# Fitting a minibinder to a DUF4251 domain-containing protein

The exposed edge of a β-strand poses two chemical problems. Its backbone needs hydrogen-bond partners in the right register, and the side chains around it, here a mixture of aromatic, polar and charged groups, need compatible neighbors. The target was a DUF4251 domain-containing protein from Bacteroidota, and the starting design was an 88-residue minibinder that laid one of its own strands along such an edge. All structures and binding outcomes came from computer prediction, and none was measured in the lab.

Target sequence: MKFLITLLFVMPICAFAQDCSFKKVKDQFSQEPKITSGFVPFNSSKLNIEADAKEIHFLFVLGNTGEMKCFEDGSTLQIAFEGTNTKAFLRNTGSMNCDGYFDVSFKNTPTTTSYLNRMTTHKIKSLVFTGNNKAVTTITLSDDQKELFKQLATCIATESKTLIK

Starting binder sequence: GSLLGAIDEFLPELGYQQQQALEDGLDEDAGTLEIDARNIKTGEDIEIFIYARKSAPEDASVEVEDMKNKKKKKELIDFIKKAIVEHL

At the outset, binder residues Q19, A21 and E23, in its first strand, paired through their backbones with target R91, F89 and K87. The binder's second strand met the target helix bearing S114 and Y115, and its third reached target K107. Each step made replacements in the best design so far, called the incumbent, and was compared with it.

Step 1. Q20I and D24L altered the binder's first strand. Q20 had rested against target L90, F106 and Y115 and hydrogen-bonded to the backbone of S105, while D24 had hydrogen-bonded to target T86. The result was a far poorer predicted binder, and the starting design stayed. I20 kept the packing and L24 lay against target N85 and T86, but both hydrogen bonds vanished, as did one from binder E28 to target N85. A branched side chain may have fitted badly at 20, or leucine may have been too nonpolar for 24; the two effects could not be separated.

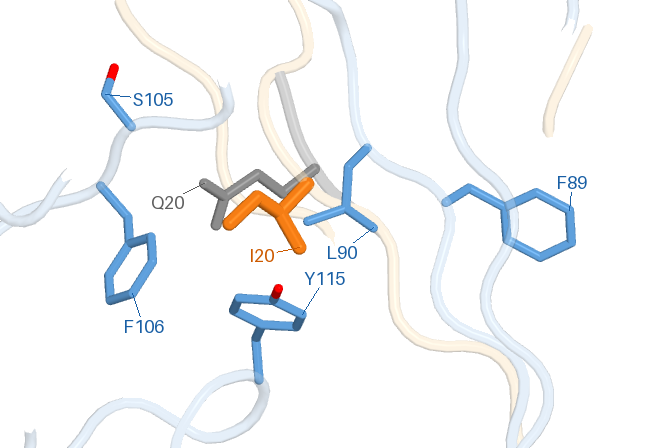
Q20I near target L90, S105, F106 and Y115, with the old side chain gray, the new one orange and target residues blue. In every panel, a dashed line is a polar contact in that particular model; the text follows the consensus of the predictions, so the two can differ.

Step 2. D24S changed the partner of target T86, and E34Q changed a second-strand residue that hydrogen-bonded to target S114 and lay against Y115. The pair was predicted to be tolerated, with no real gain, and was not kept. Both new side chains preserved those contacts, suggesting that neutral polar groups could stand in for the acids. Target N85 traded its bond with binder E28 for a backbone bond with binder G25.

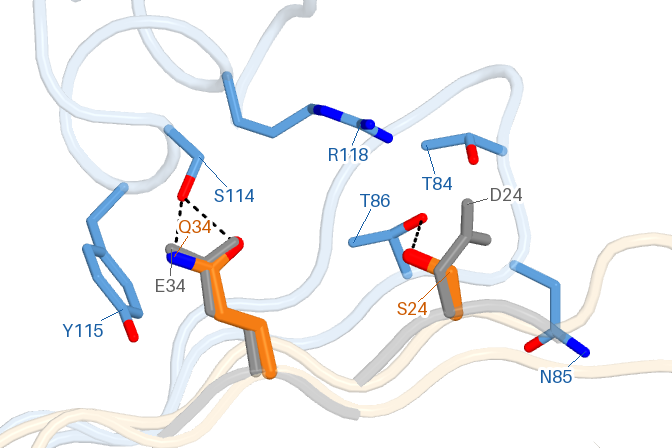
D24S and E34Q with target T86, S114 and Y115.

Step 3. Q20E put an acid in place of the glutamine beside target L90, F106 and Y115, and D27S changed a loop residue without a steady target contact. The calculation strongly disfavored this design, and it was dropped. E20 lost both F106 and the bond to the target's S105 backbone, while S27 only grazed target N85. The likelier culprit was E20, since a charge is costly to desolvate among nonpolar groups.

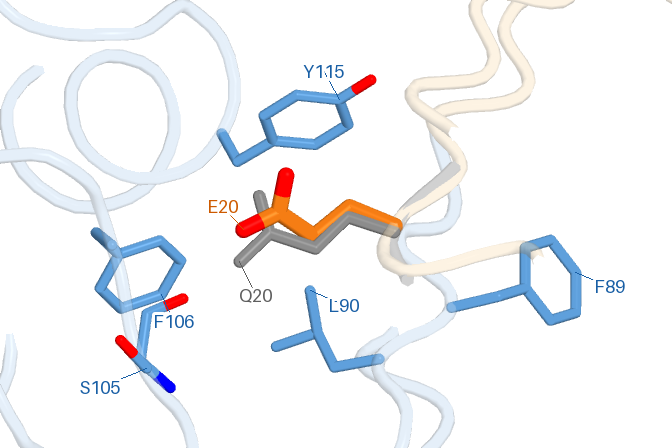
Q20E among target L90, S105, F106 and Y115.

Step 4. L4I, Q20A and E23L came together. L4, in the first helix, had leaned on target F89, Q20 had the contacts described above, and E23 had paired with the backbone of target K87. This design was predicted to bind more tightly and became the incumbent. I4 and L23 kept their predecessors' contacts, while A20 touched only target Y115. Glutamine's bond to target S105 was therefore dispensable here. A small side chain may have let the strands settle together, although no replacement could be credited alone.

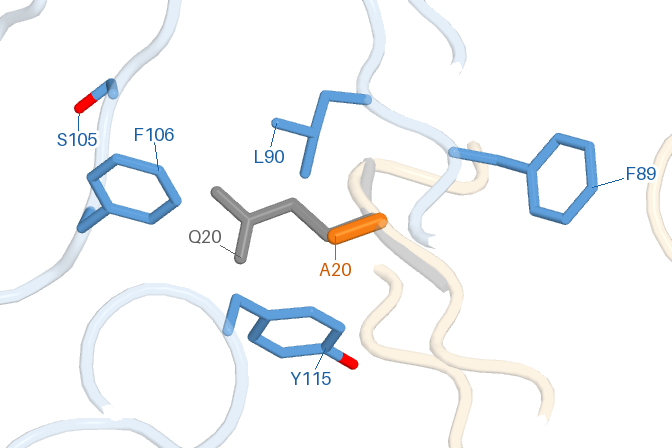
Q20A with target L90, F106 and Y115.

Step 5. R38K changed a second-strand residue that just brushed target K107, while E63K and A83K changed fourth-strand and second-helix residues with no steady target contact. The calculation was indifferent, so the incumbent stood. None of the lysines engaged the target consistently, which probably explained their lack of effect.

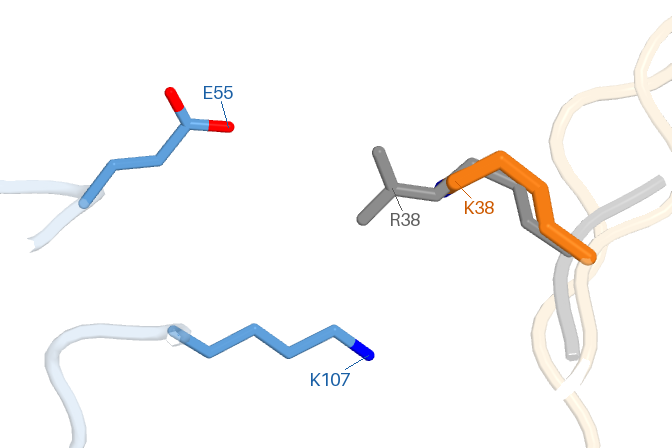
R38K near target E55 and K107.

Step 6. D36M, R38F and D45G replaced three charged residues in the second and third strands. D36 had hydrogen-bonded to target Y115 through both backbone and side chain, R38 had grazed target K107, and D45 had formed a salt bridge with that lysine. The combination was predicted to be damaging and was discarded. M36 kept the backbone bond and packing with Y115, but F38 and G45 made no steady contact. Binder Q19 gained a bond to the target's R91 backbone. Leaving K107 without an acidic partner was one plausible cost, and putting flexible glycine in a strand was another.

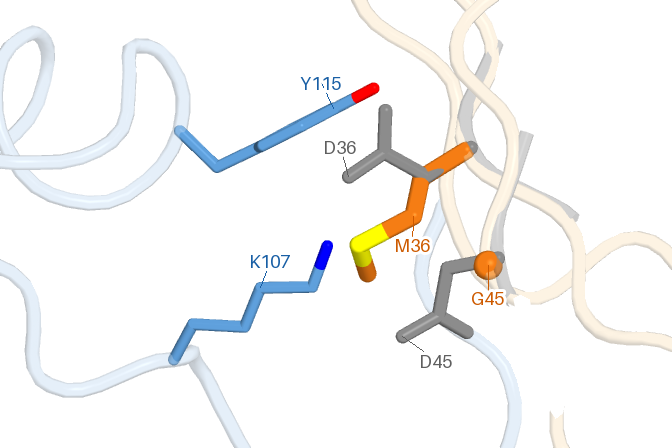
D36M and D45G with target K107 and Y115.

Step 7. G25E added a side chain at the end of the first strand, where glycine had made only glancing contact with target N85. The variant was a better predicted binder and took over as incumbent. E25 touched N85 just as lightly, so its own contacts did not explain the gain. Elsewhere, binder E47 formed a salt bridge with target K107. Replacing glycine may have steadied the strand, helping indirectly.

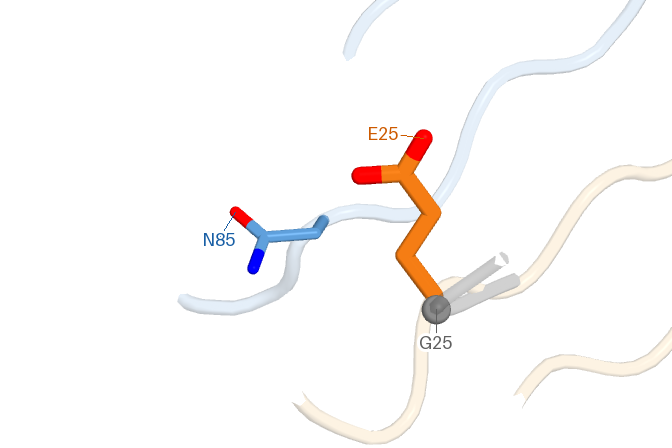
G25E beside target N85.

Step 8. D24E lengthened an acid that hydrogen-bonded to target T86 and, in this incumbent, also formed a salt bridge with target R118. Predicted binding was essentially unchanged, and D24 stayed. E24 kept the salt bridge but lost T86, while binder E25 gained a backbone bond with target N85. These changes may have offset each other.

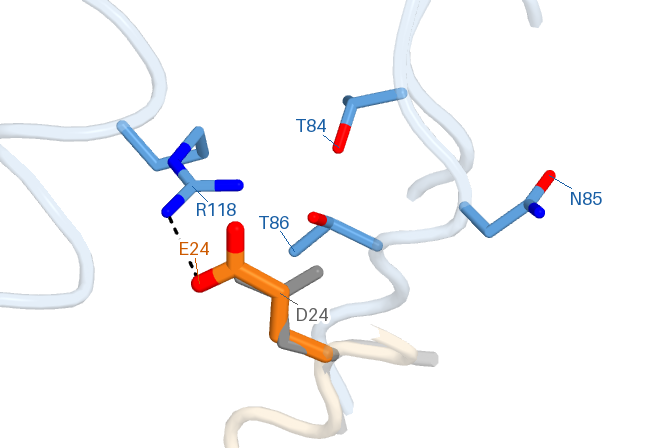
D24E with target N85, T86 and R118.

Step 9. G1Q at the binder's N-terminus was combined with A83K and V85P in its second helix, none of these positions having a steady target contact. The calculation neither favored nor disfavored the set, which was left behind. The new residues also stayed clear of the target. Proline usually disrupts helices, but one so near the chain's end may have mattered little to the interface.

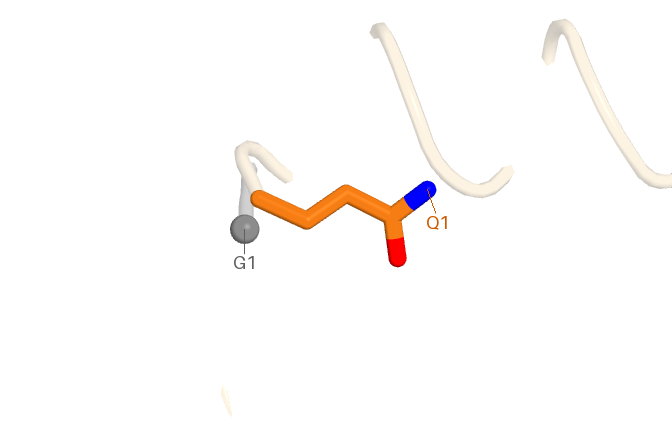
G1Q, with no target residue close enough to be drawn.

Step 10. L23V shortened the first-strand residue whose backbone paired with target K87. The design was predicted to bind more weakly, so leucine was retained. V23 kept the pairing and even added contact with target F89, so the contacts did not account for the loss. Valine generally suits β-strands, but its shape may have fitted this spot less well than leucine's.

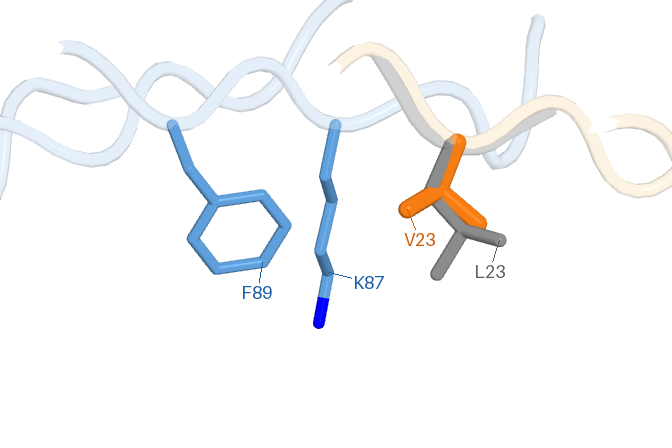
L23V beside target K87 and F89.

Step 11. Q19R changed a residue that paired with the backbone of target R91, and D36S shortened the acid bonded to target Y115. Together they were predicted to be advantageous, giving a new incumbent. R19 kept the pairing and added a salt bridge to target E55 and a hydrogen bond to target S105. S36 retained the backbone bond and packing with Y115, though not the side-chain bond. Binder R38 also reached target E55 and binder E47 bonded to target Y115, while binder D45 lost its salt bridge to target K107. Better charge matching around E55 was a likely reason, but neither replacement was tested alone.

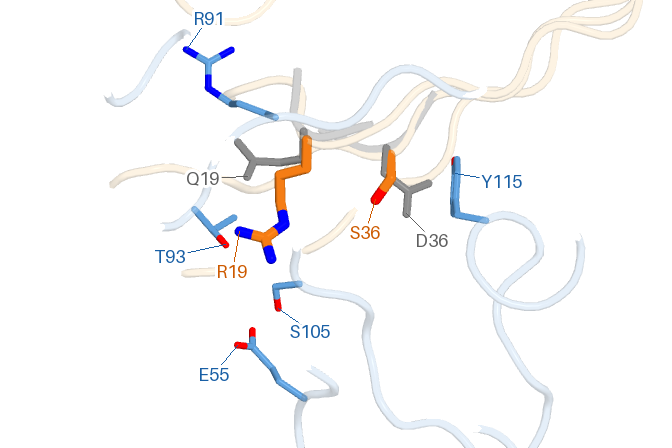
Q19R and D36S with target E55, R91, S105 and Y115.

Step 12. L23S put a small polar group in place of a leucine that paired with target K87 and by now also rested on target F89. The calculation disfavored it, and the incumbent remained. S23 preserved the backbone pairing but lost F89. Binder R19 lost its bond to target S105, and binder E25 settled against target N85. With step 10, this suggested that leucine's particular size and shape mattered, beyond simply touching the ring.

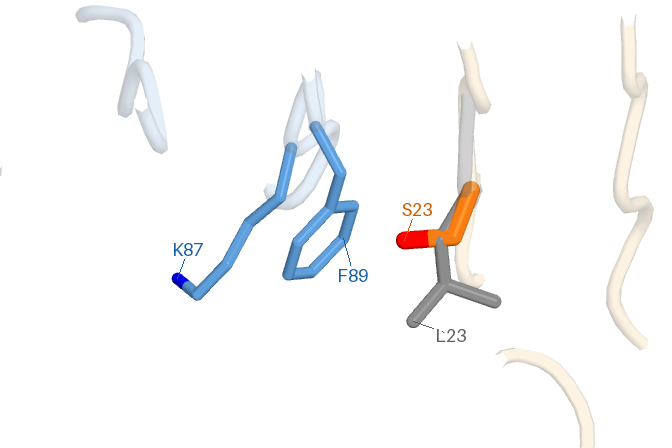
L23S beside target K87 and F89.

Step 13. A21E and L22Q changed the middle of the first strand. A21 had paired with and rested on target F89, while L22 had nestled among target T86, A88, S114 and Y115. This design was predicted to bind far more weakly and was set aside. E21 gained a salt bridge to target R91, and Q22 hydrogen-bonded to target S114 but lost T86. Binder R19 and S36 also picked up polar contacts, yet binder I4 left target F89, Q17 stopped packing on target R91, and R19 lost target S105. The new polar bonds probably could not repay the disruption of a nonpolar core.

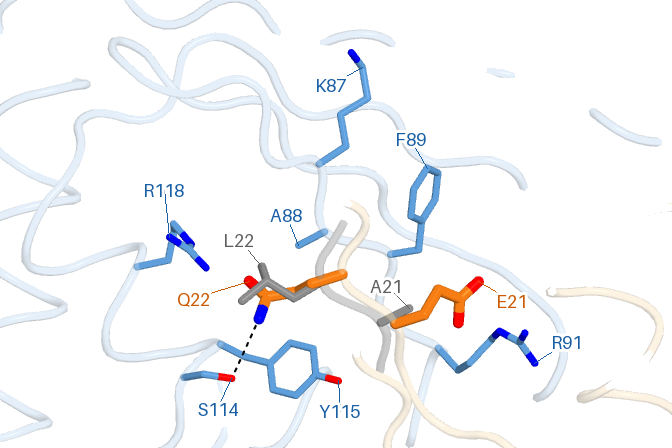
A21E and L22Q among target A88, F89, R91, S114 and Y115.

Step 14. D8N neutralized a first-helix residue that formed a salt bridge with target R91. The replacement was predicted to be tolerated but no better, and was not adopted. N8 made only marginal contact with R91, implying that the bridge contributed little, as is common for ion pairs exposed to water.

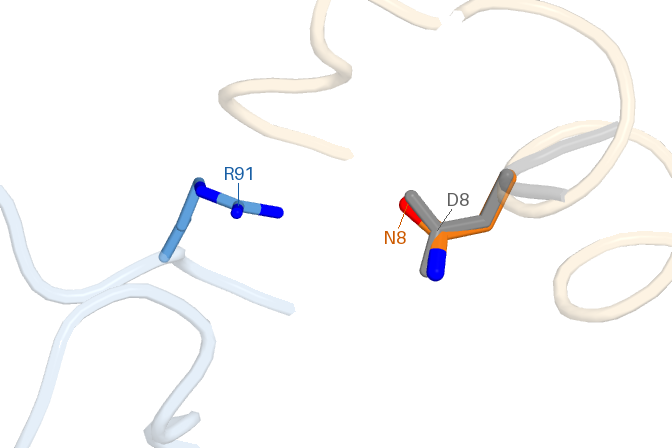
D8N near target R91.

Step 15. E34R reversed the charge of the residue touching target S114 and Y115. The design was an equally good predicted binder, near enough, and the incumbent held. R34 still hydrogen-bonded to S114 and lay against both residues, while binder E47 gave up its salt bridge to target K107 and packed on Y115. As in step 2, a long side chain able to hydrogen-bond seemed sufficient at 34, whatever its charge.

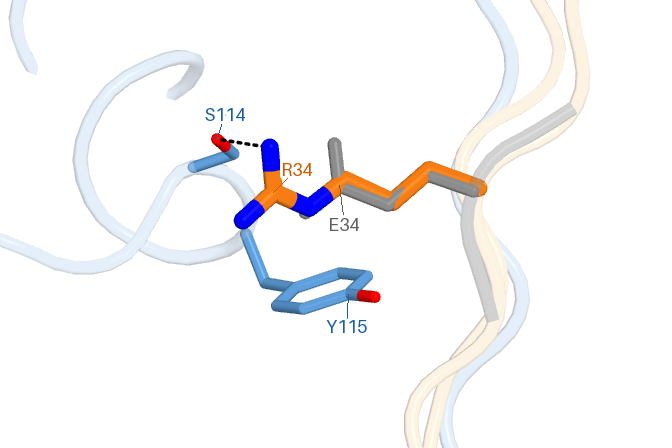
E34R with target S114 and Y115.

Step 16. L23Y enlarged the residue beside target K87 and F89, and E25S shortened one whose backbone now bonded to target N85. The outcome was a poorer predicted binder, and neither replacement was kept. Y23 held the K87 pairing but lost F89, and S25 barely reached N85. Tyrosine may have been another poor match for leucine's shape, although the lost bond at 25 could also have contributed.

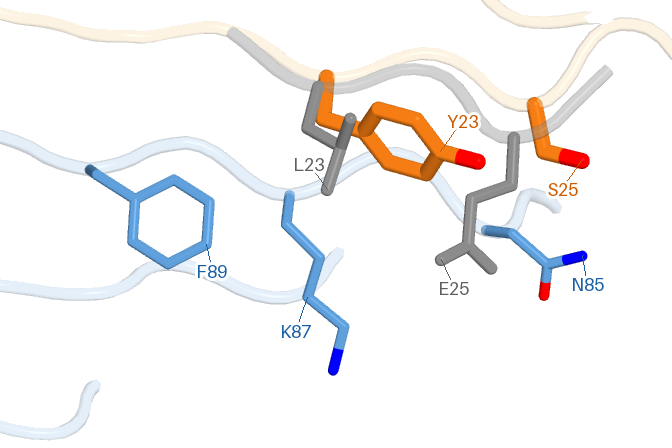
L23Y and E25S with target N85, K87 and F89.

The best design overall was the incumbent from step 11, carrying L4I, Q19R, Q20A, E23L, G25E and D36S. It was a far better predicted binder than the start, with a confidently modelled interface.

Final binder sequence: GSLIGAIDEFLPELGYQQRAALLDELDEDAGTLEISARNIKTGEDIEIFIYARKSAPEDASVEVEDMKNKKKKKELIDFIKKAIVEHL

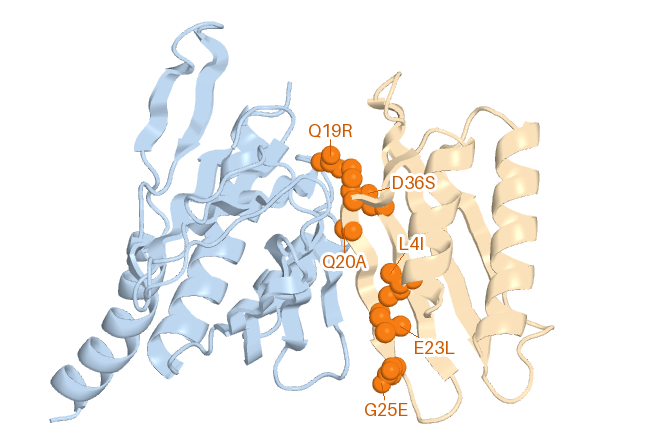
The final complex, with the target pale blue, the binder pale orange and side chains that differ from the start as orange spheres.

For this target, the predictions favored a strand paired through binder positions 19, 21 and 23 with target R91, F89 and K87, and a nonpolar center around it. That meant alanine at 20 and 21, leucine at 22 against target A88 and Y115, and leucine at 23 with an aliphatic residue at 4 against target F89. Around the rim, they favored arginines at 19 and 38 facing target E55, glutamate over glycine at 25, and serine at 36 against target Y115, with an acid at 45 or 47 near target K107. Polar side chains suited 24 and 34, and the charges at 8 and 34 appeared dispensable.

The predictions argued against valine or serine at 23. From combined replacements, and so less certainly, they also argued against tyrosine at 23, isoleucine or glutamate at 20, polar residues at 21 and 22, leucine at 24, and removing the charges at 36, 38 and 45 together. Extra polar contacts were not enough to improve predicted binding when they came at the expense of the central packing.